Biochemist: How does a binder grip a surface where lysines and arginines are mixed with acids and exposed tyrosines? That is the problem posed by this HTH IS408-type domain-containing protein from a Clostridiales bacterium.

Target: MSKVKEILRLKFDAGLSLRDIAASCNCGKSTVDDVLRRAQNAKISWPCDLNDKELLSLIYPPAEVRKVAAEPDLNYIFSEMKRKHVTLMLLWEEYKRDNPDGLMYTQFCERYRSFKKTNQISCILNIKPESQCR

Starting minibinder, 88 residues: FKINFKEMKNVKEGRRKVNEKFREFAKDFKREYREEYGGDDDDSDRDLRDMLRMHYEDMLRIVNDYFEDGDDGEDFRDIFDDIIDDIL

Co-folded model of the target and the binder:
């Protein structure tokens, strides 16, 4: 059961307070409040027959379809993040300046996190990784 | 994120302002993340927490560098955890 569905169940079946729901679901009060507000705005009734994916799509609808955003140079960003005074926000601002239609900061951060997790560059190199900063 | 250092008397006030601004930022960041990716599981929350921690530490570093004062005596990890536990 998704966290969204559990929050709704506790609210409408058990009648718990926002604080008690947050404690029970092990999440922030802000999360509970946001879910309840979104459910009200989407006019979701309880009990609902929706499966978890359908409910999640109503609570967090997909962003409007748009043109493909310019892909950030993740190798460059990874190299620059090693420098002492460089922050991810600074690199995003530079990227966004060059690419006004580019990724929003949240998307930029997720791309960087995913790149770090994949770690494909470090496995096979006979050459030094730091030479990739250009 | 912007900090007006002219309105701040010392690093302690700067760190307090970071905590206020970060809380506001984290709520917006979570909202945008959930709208884009739709995740609400423990893996999504862990990833979100990691990204927010990086940003919080960067904000603190900016303030500490401006006042030329390192972090001492203040348990900013506990403060971060309290803020994030209230949001996530």

Structural biologist: It has to accommodate the charges while covering the greasy patches. Every structure and outcome here is a model's prediction, not a measurement.

Biochemist: Does R61Y/L88H push predicted affinity up or down?

Structural biologist: Down. In the parent, our best design so far, Arg61 in helix 2 grazes the target's Lys84, and terminal Leu88 hydrogen-bonds through its backbone to the target's Gly28 and Thr31. The variant has no reliable pose, so the cause is unclear.

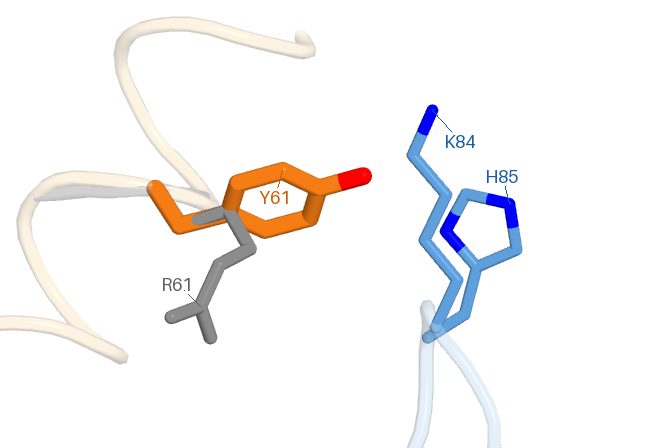
R61Y on the parent's pose near target Lys84 and His85, with old side chain gray, new orange and target blue. Each close-up shows one of several predicted models, with close polar atoms joined by dashes; some don't hold up in repeat predictions, and the text doesn't count them.

Biochemist: Is F29H/R31E a predicted gain-of-binding variant?

Structural biologist: No, it loses binding and cannot be confidently placed. Both positions are in helix 1. Glutamate should relieve Arg31's repulsion with the target's Arg37, but polar histidine may poorly replace Phe29 against the target's Tyr105, Thr106 and Cys109.

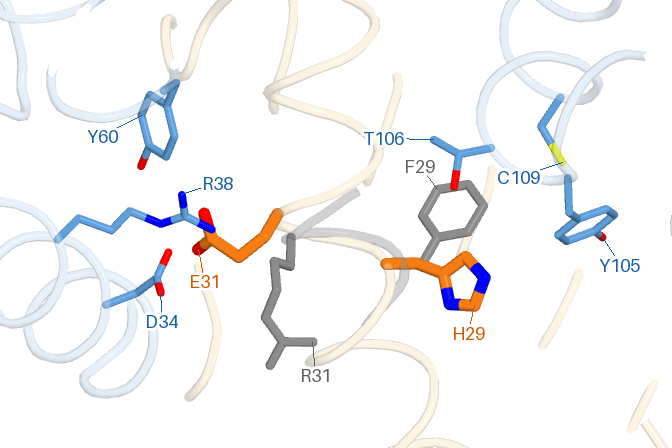
F29H/R31E on the parent's pose, with target Arg38, Tyr60, Tyr105 and Cys109.

Biochemist: Does D40S/D58K improve modelled binding?

Structural biologist: No, it worsens it, leaving the pose uncertain. The parent's loop residue Asp40 hydrogen-bonds to the target backbone at Lys3 and Val4, while Asp58 in helix 2 rests on the target's Thr87. Losing either acid could matter.

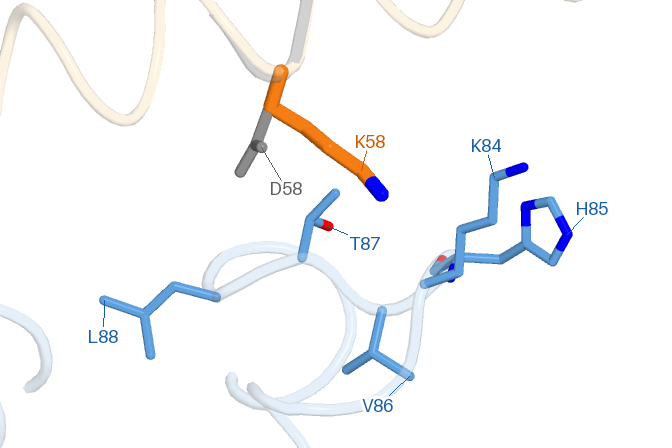
D58K on the parent's pose, beside target Lys84 through Leu88.

Biochemist: Suppose R31G/D40L were present. Would we expect a poorer binder?

Structural biologist: No, a far better one, and it becomes the parent. Gly31 removes the repulsion with the target's Arg37, and Leu40 trades backbone hydrogen bonds for packing on the target's Tyr60. Less crowded charge and a covered aromatic ring could both help.

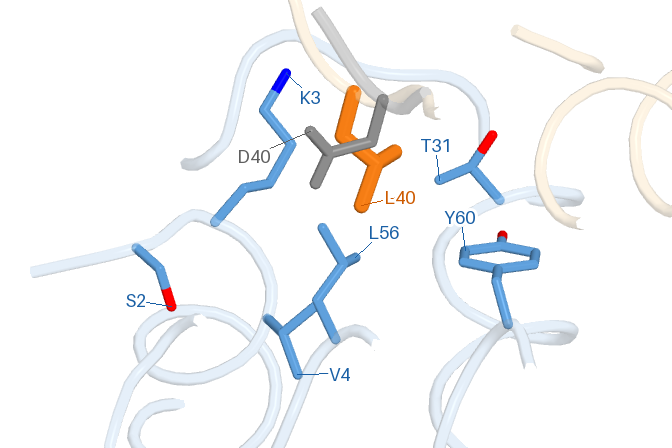
D40L near target Lys3, Val4, Leu56 and Tyr60.

Biochemist: Which way does I87V/L88Y move predicted affinity?

Structural biologist: Sharply down, with no dependable pose. Ile87, ending helix 3, lies against the target's Ser30, and both it and Leu88 make backbone hydrogen bonds to the target's Thr31. The new shapes may disturb that fit.

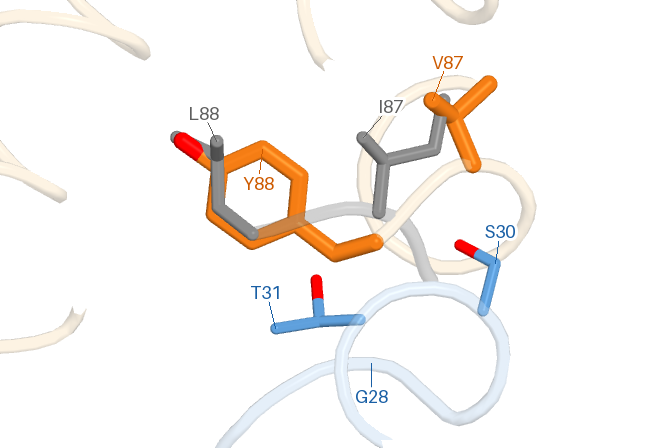
I87V/L88Y beside target Gly28, Ser30 and Thr31.

Biochemist: Should E32K/D58E count as a predicted gain?

Structural biologist: No, it is neutral, so the parent stays. Lys32 in helix 1 loses glutamate's hydrogen bond to the target's Thr106. Glu58, like aspartate, touches the target's Thr87 and bonds to its Leu88 backbone, suggesting either acid fits.

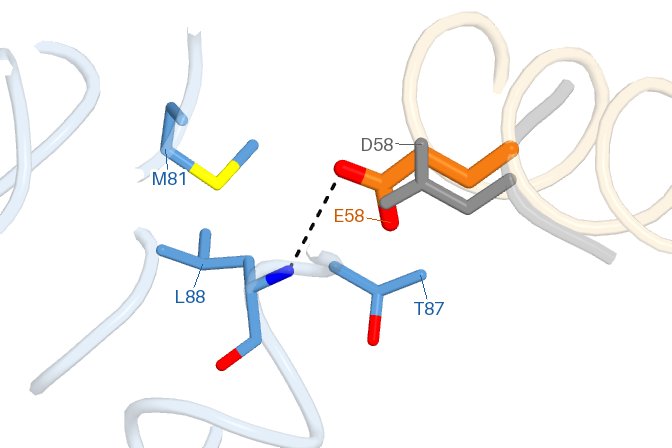
D58E with target Met81, Thr87 and Leu88.

Biochemist: Is E36D/D47R expected to improve binding?

Structural biologist: Yes, and both carry forward. In helix 1, the shorter Asp36 hydrogen-bonds to the target's Gln107, where glutamate only packed. In helix 2, Arg47 still lies against the target's Arg113, but a salt bridge becomes a like-charge pairing. The new hydrogen bond may help, though the contacts don't fully explain the gain.

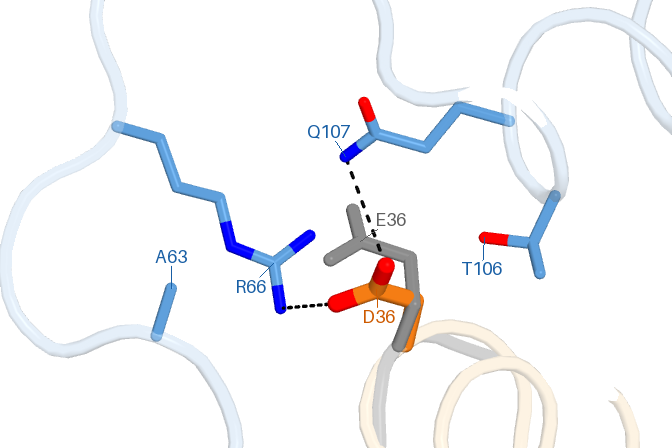
E36D near target Thr106 and Gln107.

Biochemist: With Y33W/L40R, would the predicted binder be poorer?

Structural biologist: Yes, much poorer, with no trustworthy pose. Tyr33 in helix 1 hydrogen-bonds to the target's Glu110, and tryptophan lacks its hydroxyl. Leu40 sits against the target's Lys3 and Tyr60, where arginine could meet repulsion. Either might be responsible.

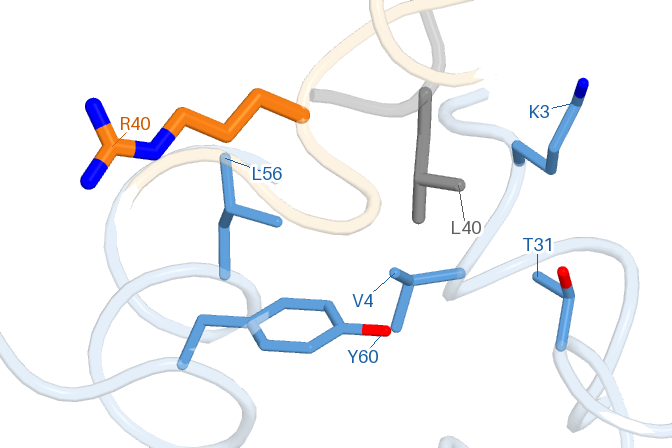
L40R near target Lys3 and Tyr60.

Biochemist: Up or down in the predictions for F1V/F25Y?

Structural biologist: Far down. Terminal Val1 packs on the target's Met89, which phenylalanine only brushed, and bonds through its backbone to the target's Glu93. Tyr25 in helix 1 keeps phenylalanine's contact with the target's Tyr105 and adds Met89. These gains don't explain the drop, though binder Lys30, Tyr33 and Arg47 lose packing elsewhere.

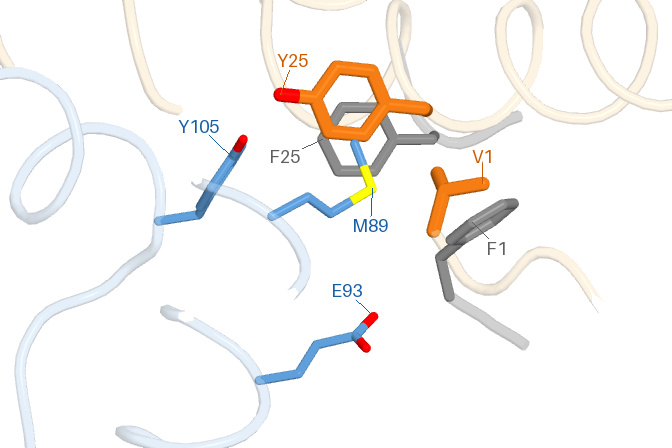
F1V/F25Y with target Met89, Glu93 and Tyr105.

Biochemist: Would F29Y/M54V be a computed gain of binding?

Structural biologist: No, a loss. Tyr29 keeps phenylalanine's contacts, but Val54 in helix 2 scarcely reaches the target, whereas methionine packed on its Leu88 and Tyr112. Lost reach is plausible, although the added hydroxyl could also cost something.

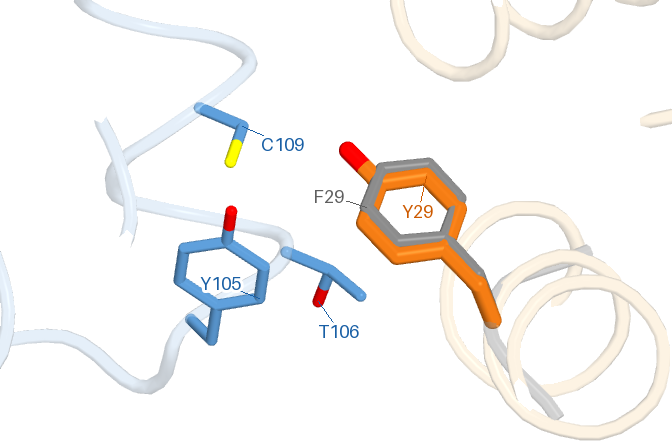
F29Y against target Tyr105, Thr106 and Cys109.

Biochemist: Does Y33Q/D36E improve predicted binding?

Structural biologist: No, it weakens it. Gln33 touches the target's Thr106 but gives up tyrosine's packing and hydrogen bond with its Glu110. Glu36 retains the bond to the target's Gln107, so I suspect position 33, although the reversal at 36 may contribute.

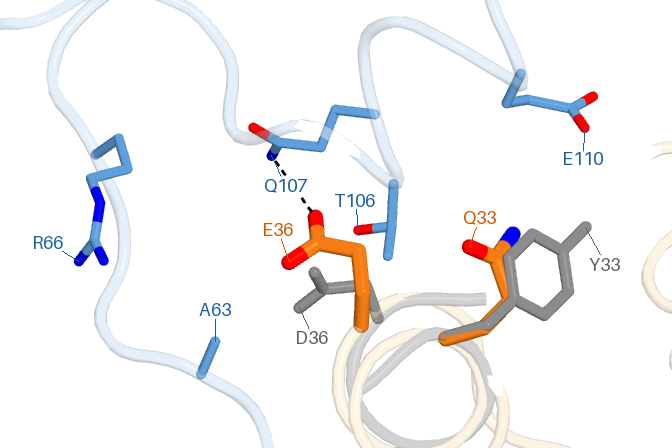
Y33Q/D36E near target Thr106, Gln107 and Glu110.

Biochemist: Suppose we had R34L/E35S. Would modelled binding suffer?

Structural biologist: Yes, severely. In helix 1, Leu34 still covers the target's Tyr60 but loses arginine's hydrogen bonds to that residue and Thr31. Ser35 bonds to the target's Pro61 backbone, surrendering glutamate's salt bridge to Arg38 and packing on Tyr60 and Pro61. This patch seems to prefer long polar side chains.

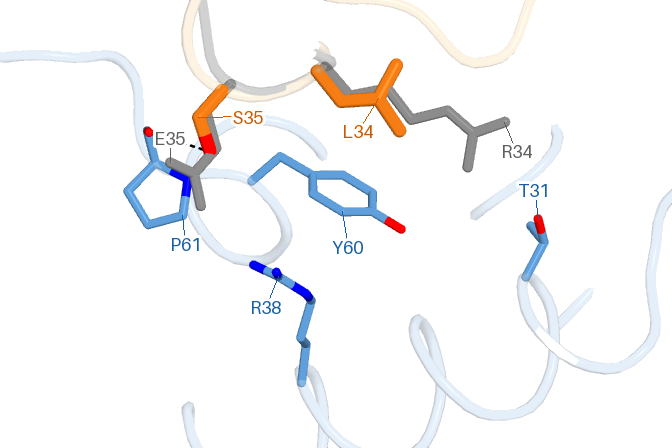
R34L/E35S with target Thr31, Arg38, Tyr60 and Pro61.

Biochemist: What is your view of K27R/D65P: predicted affinity up or down?

Structural biologist: Neither, it seems, and we keep the parent. Arg27 in helix 1 settles on the target's Ser30, which lysine barely reached. Pro65 in helix 2 loses aspartate's contact with the target's His85. The effects may be small or may cancel.

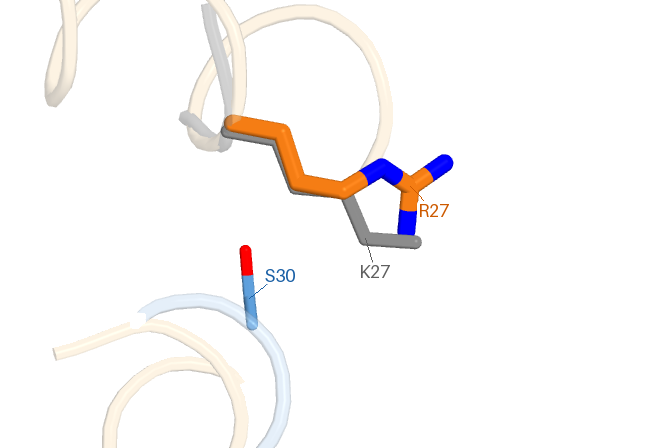
K27R beside target Ser30.

Biochemist: Does E35R/D36V qualify as a predicted gain?

Structural biologist: No, it loses binding. Arg35 packs on the target's Tyr60 and Ala63 and bonds to its Pro61 backbone, but faces Arg38 with like charge. Val36 cannot keep aspartate's hydrogen bond to the target's Gln107. Either cost could dominate.

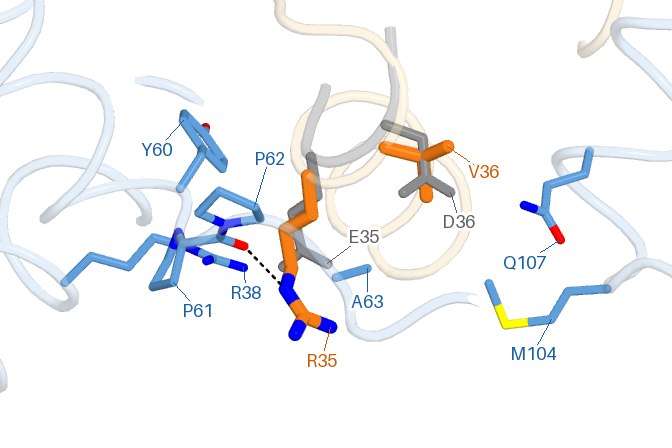
E35R/D36V near target Arg38, Tyr60, Pro61 and Gln107.

Biochemist: Is modelled binding improved by E35D/M51E?

Structural biologist: No, it is far worse. Asp35 keeps the salt bridge to the target's Arg38 but loses packing on Tyr60 and Pro61. In helix 2, Met51 lay across the target's Cys109, Glu110 and Arg113. Glu51 pairs with Arg113 but crowds Glu110, which loses hold of binder Tyr33. Salt bridges apparently cannot compensate.

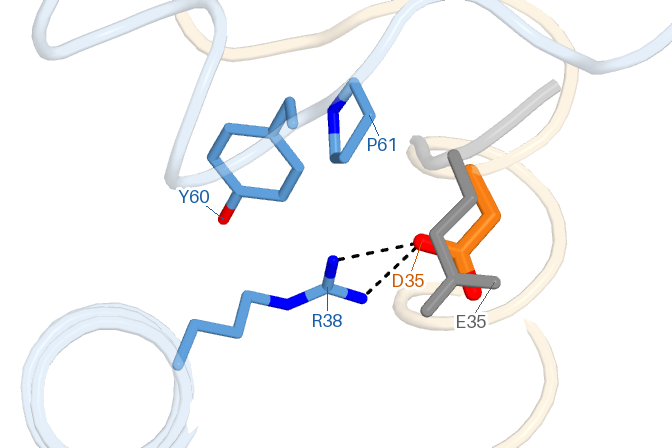
E35D with target Arg38, Tyr60 and Pro61.

Biochemist: Would E35R/M51N make a poorer binder in the predictions?

Structural biologist: No, a better one, so both are kept. Arg35 loses the salt bridge but preserves packing on the target's Tyr60 and Pro61 and bonds to the Pro61 backbone. Uncharged Asn51 packs on the target's Cys109 and Arg113 while hydrogen-bonding to Glu110's side chain and backbone. Since E35R lost ground alongside D36V, its accompanying mutation seems to matter.

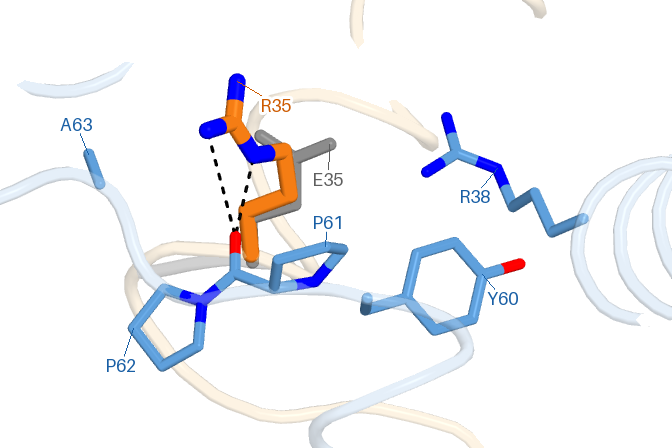
E35R near target Arg38, Tyr60 and Pro61.

Biochemist: Which design is best overall?

Structural biologist: That one, carrying R31G/E35R/E36D/D40L/D47R/M51N. It is predicted to bind far better than the start, with a confident interface.

Final design: FKINFKEMKNVKEGRRKVNEKFREFAKDFKGEYRRDYGGLDDDSDRRLRDNLRMHYEDMLRIVNDYFEDGDDGEDFRDIFDDIIDDIL

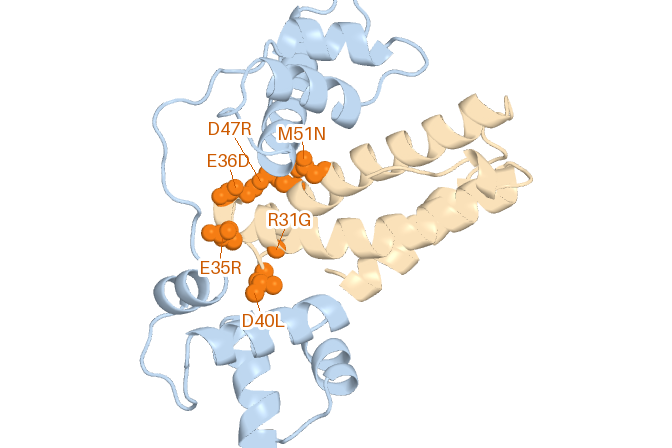
The final complex, target pale blue and binder pale orange, with changed side chains as orange spheres.

Biochemist: So what does this target want?

Structural biologist: The mutations came in pairs, so individual preferences are inferences. The predictions favor binder Phe25 and Phe29 on the target's Tyr105, and Arg34, a long side chain at 35 and Leu40 around its Tyr60, with glycine nearby at 31. Binder Tyr33 and Asn51 suit the target's Glu110, and Asp36 suits its Gln107. They also favor keeping binder Met54 for reach, an acid at 58, and the Ile87–Leu88 tail against the target's Thr31.

They disfavor shortening binder residues 35 or 54, losing hydrogen bonds at 33, 34 or 36, and placing arginine at 40 or an acid at 51. Here, packing combined with well-placed hydrogen bonds appears to count for more than simply pairing opposite charges.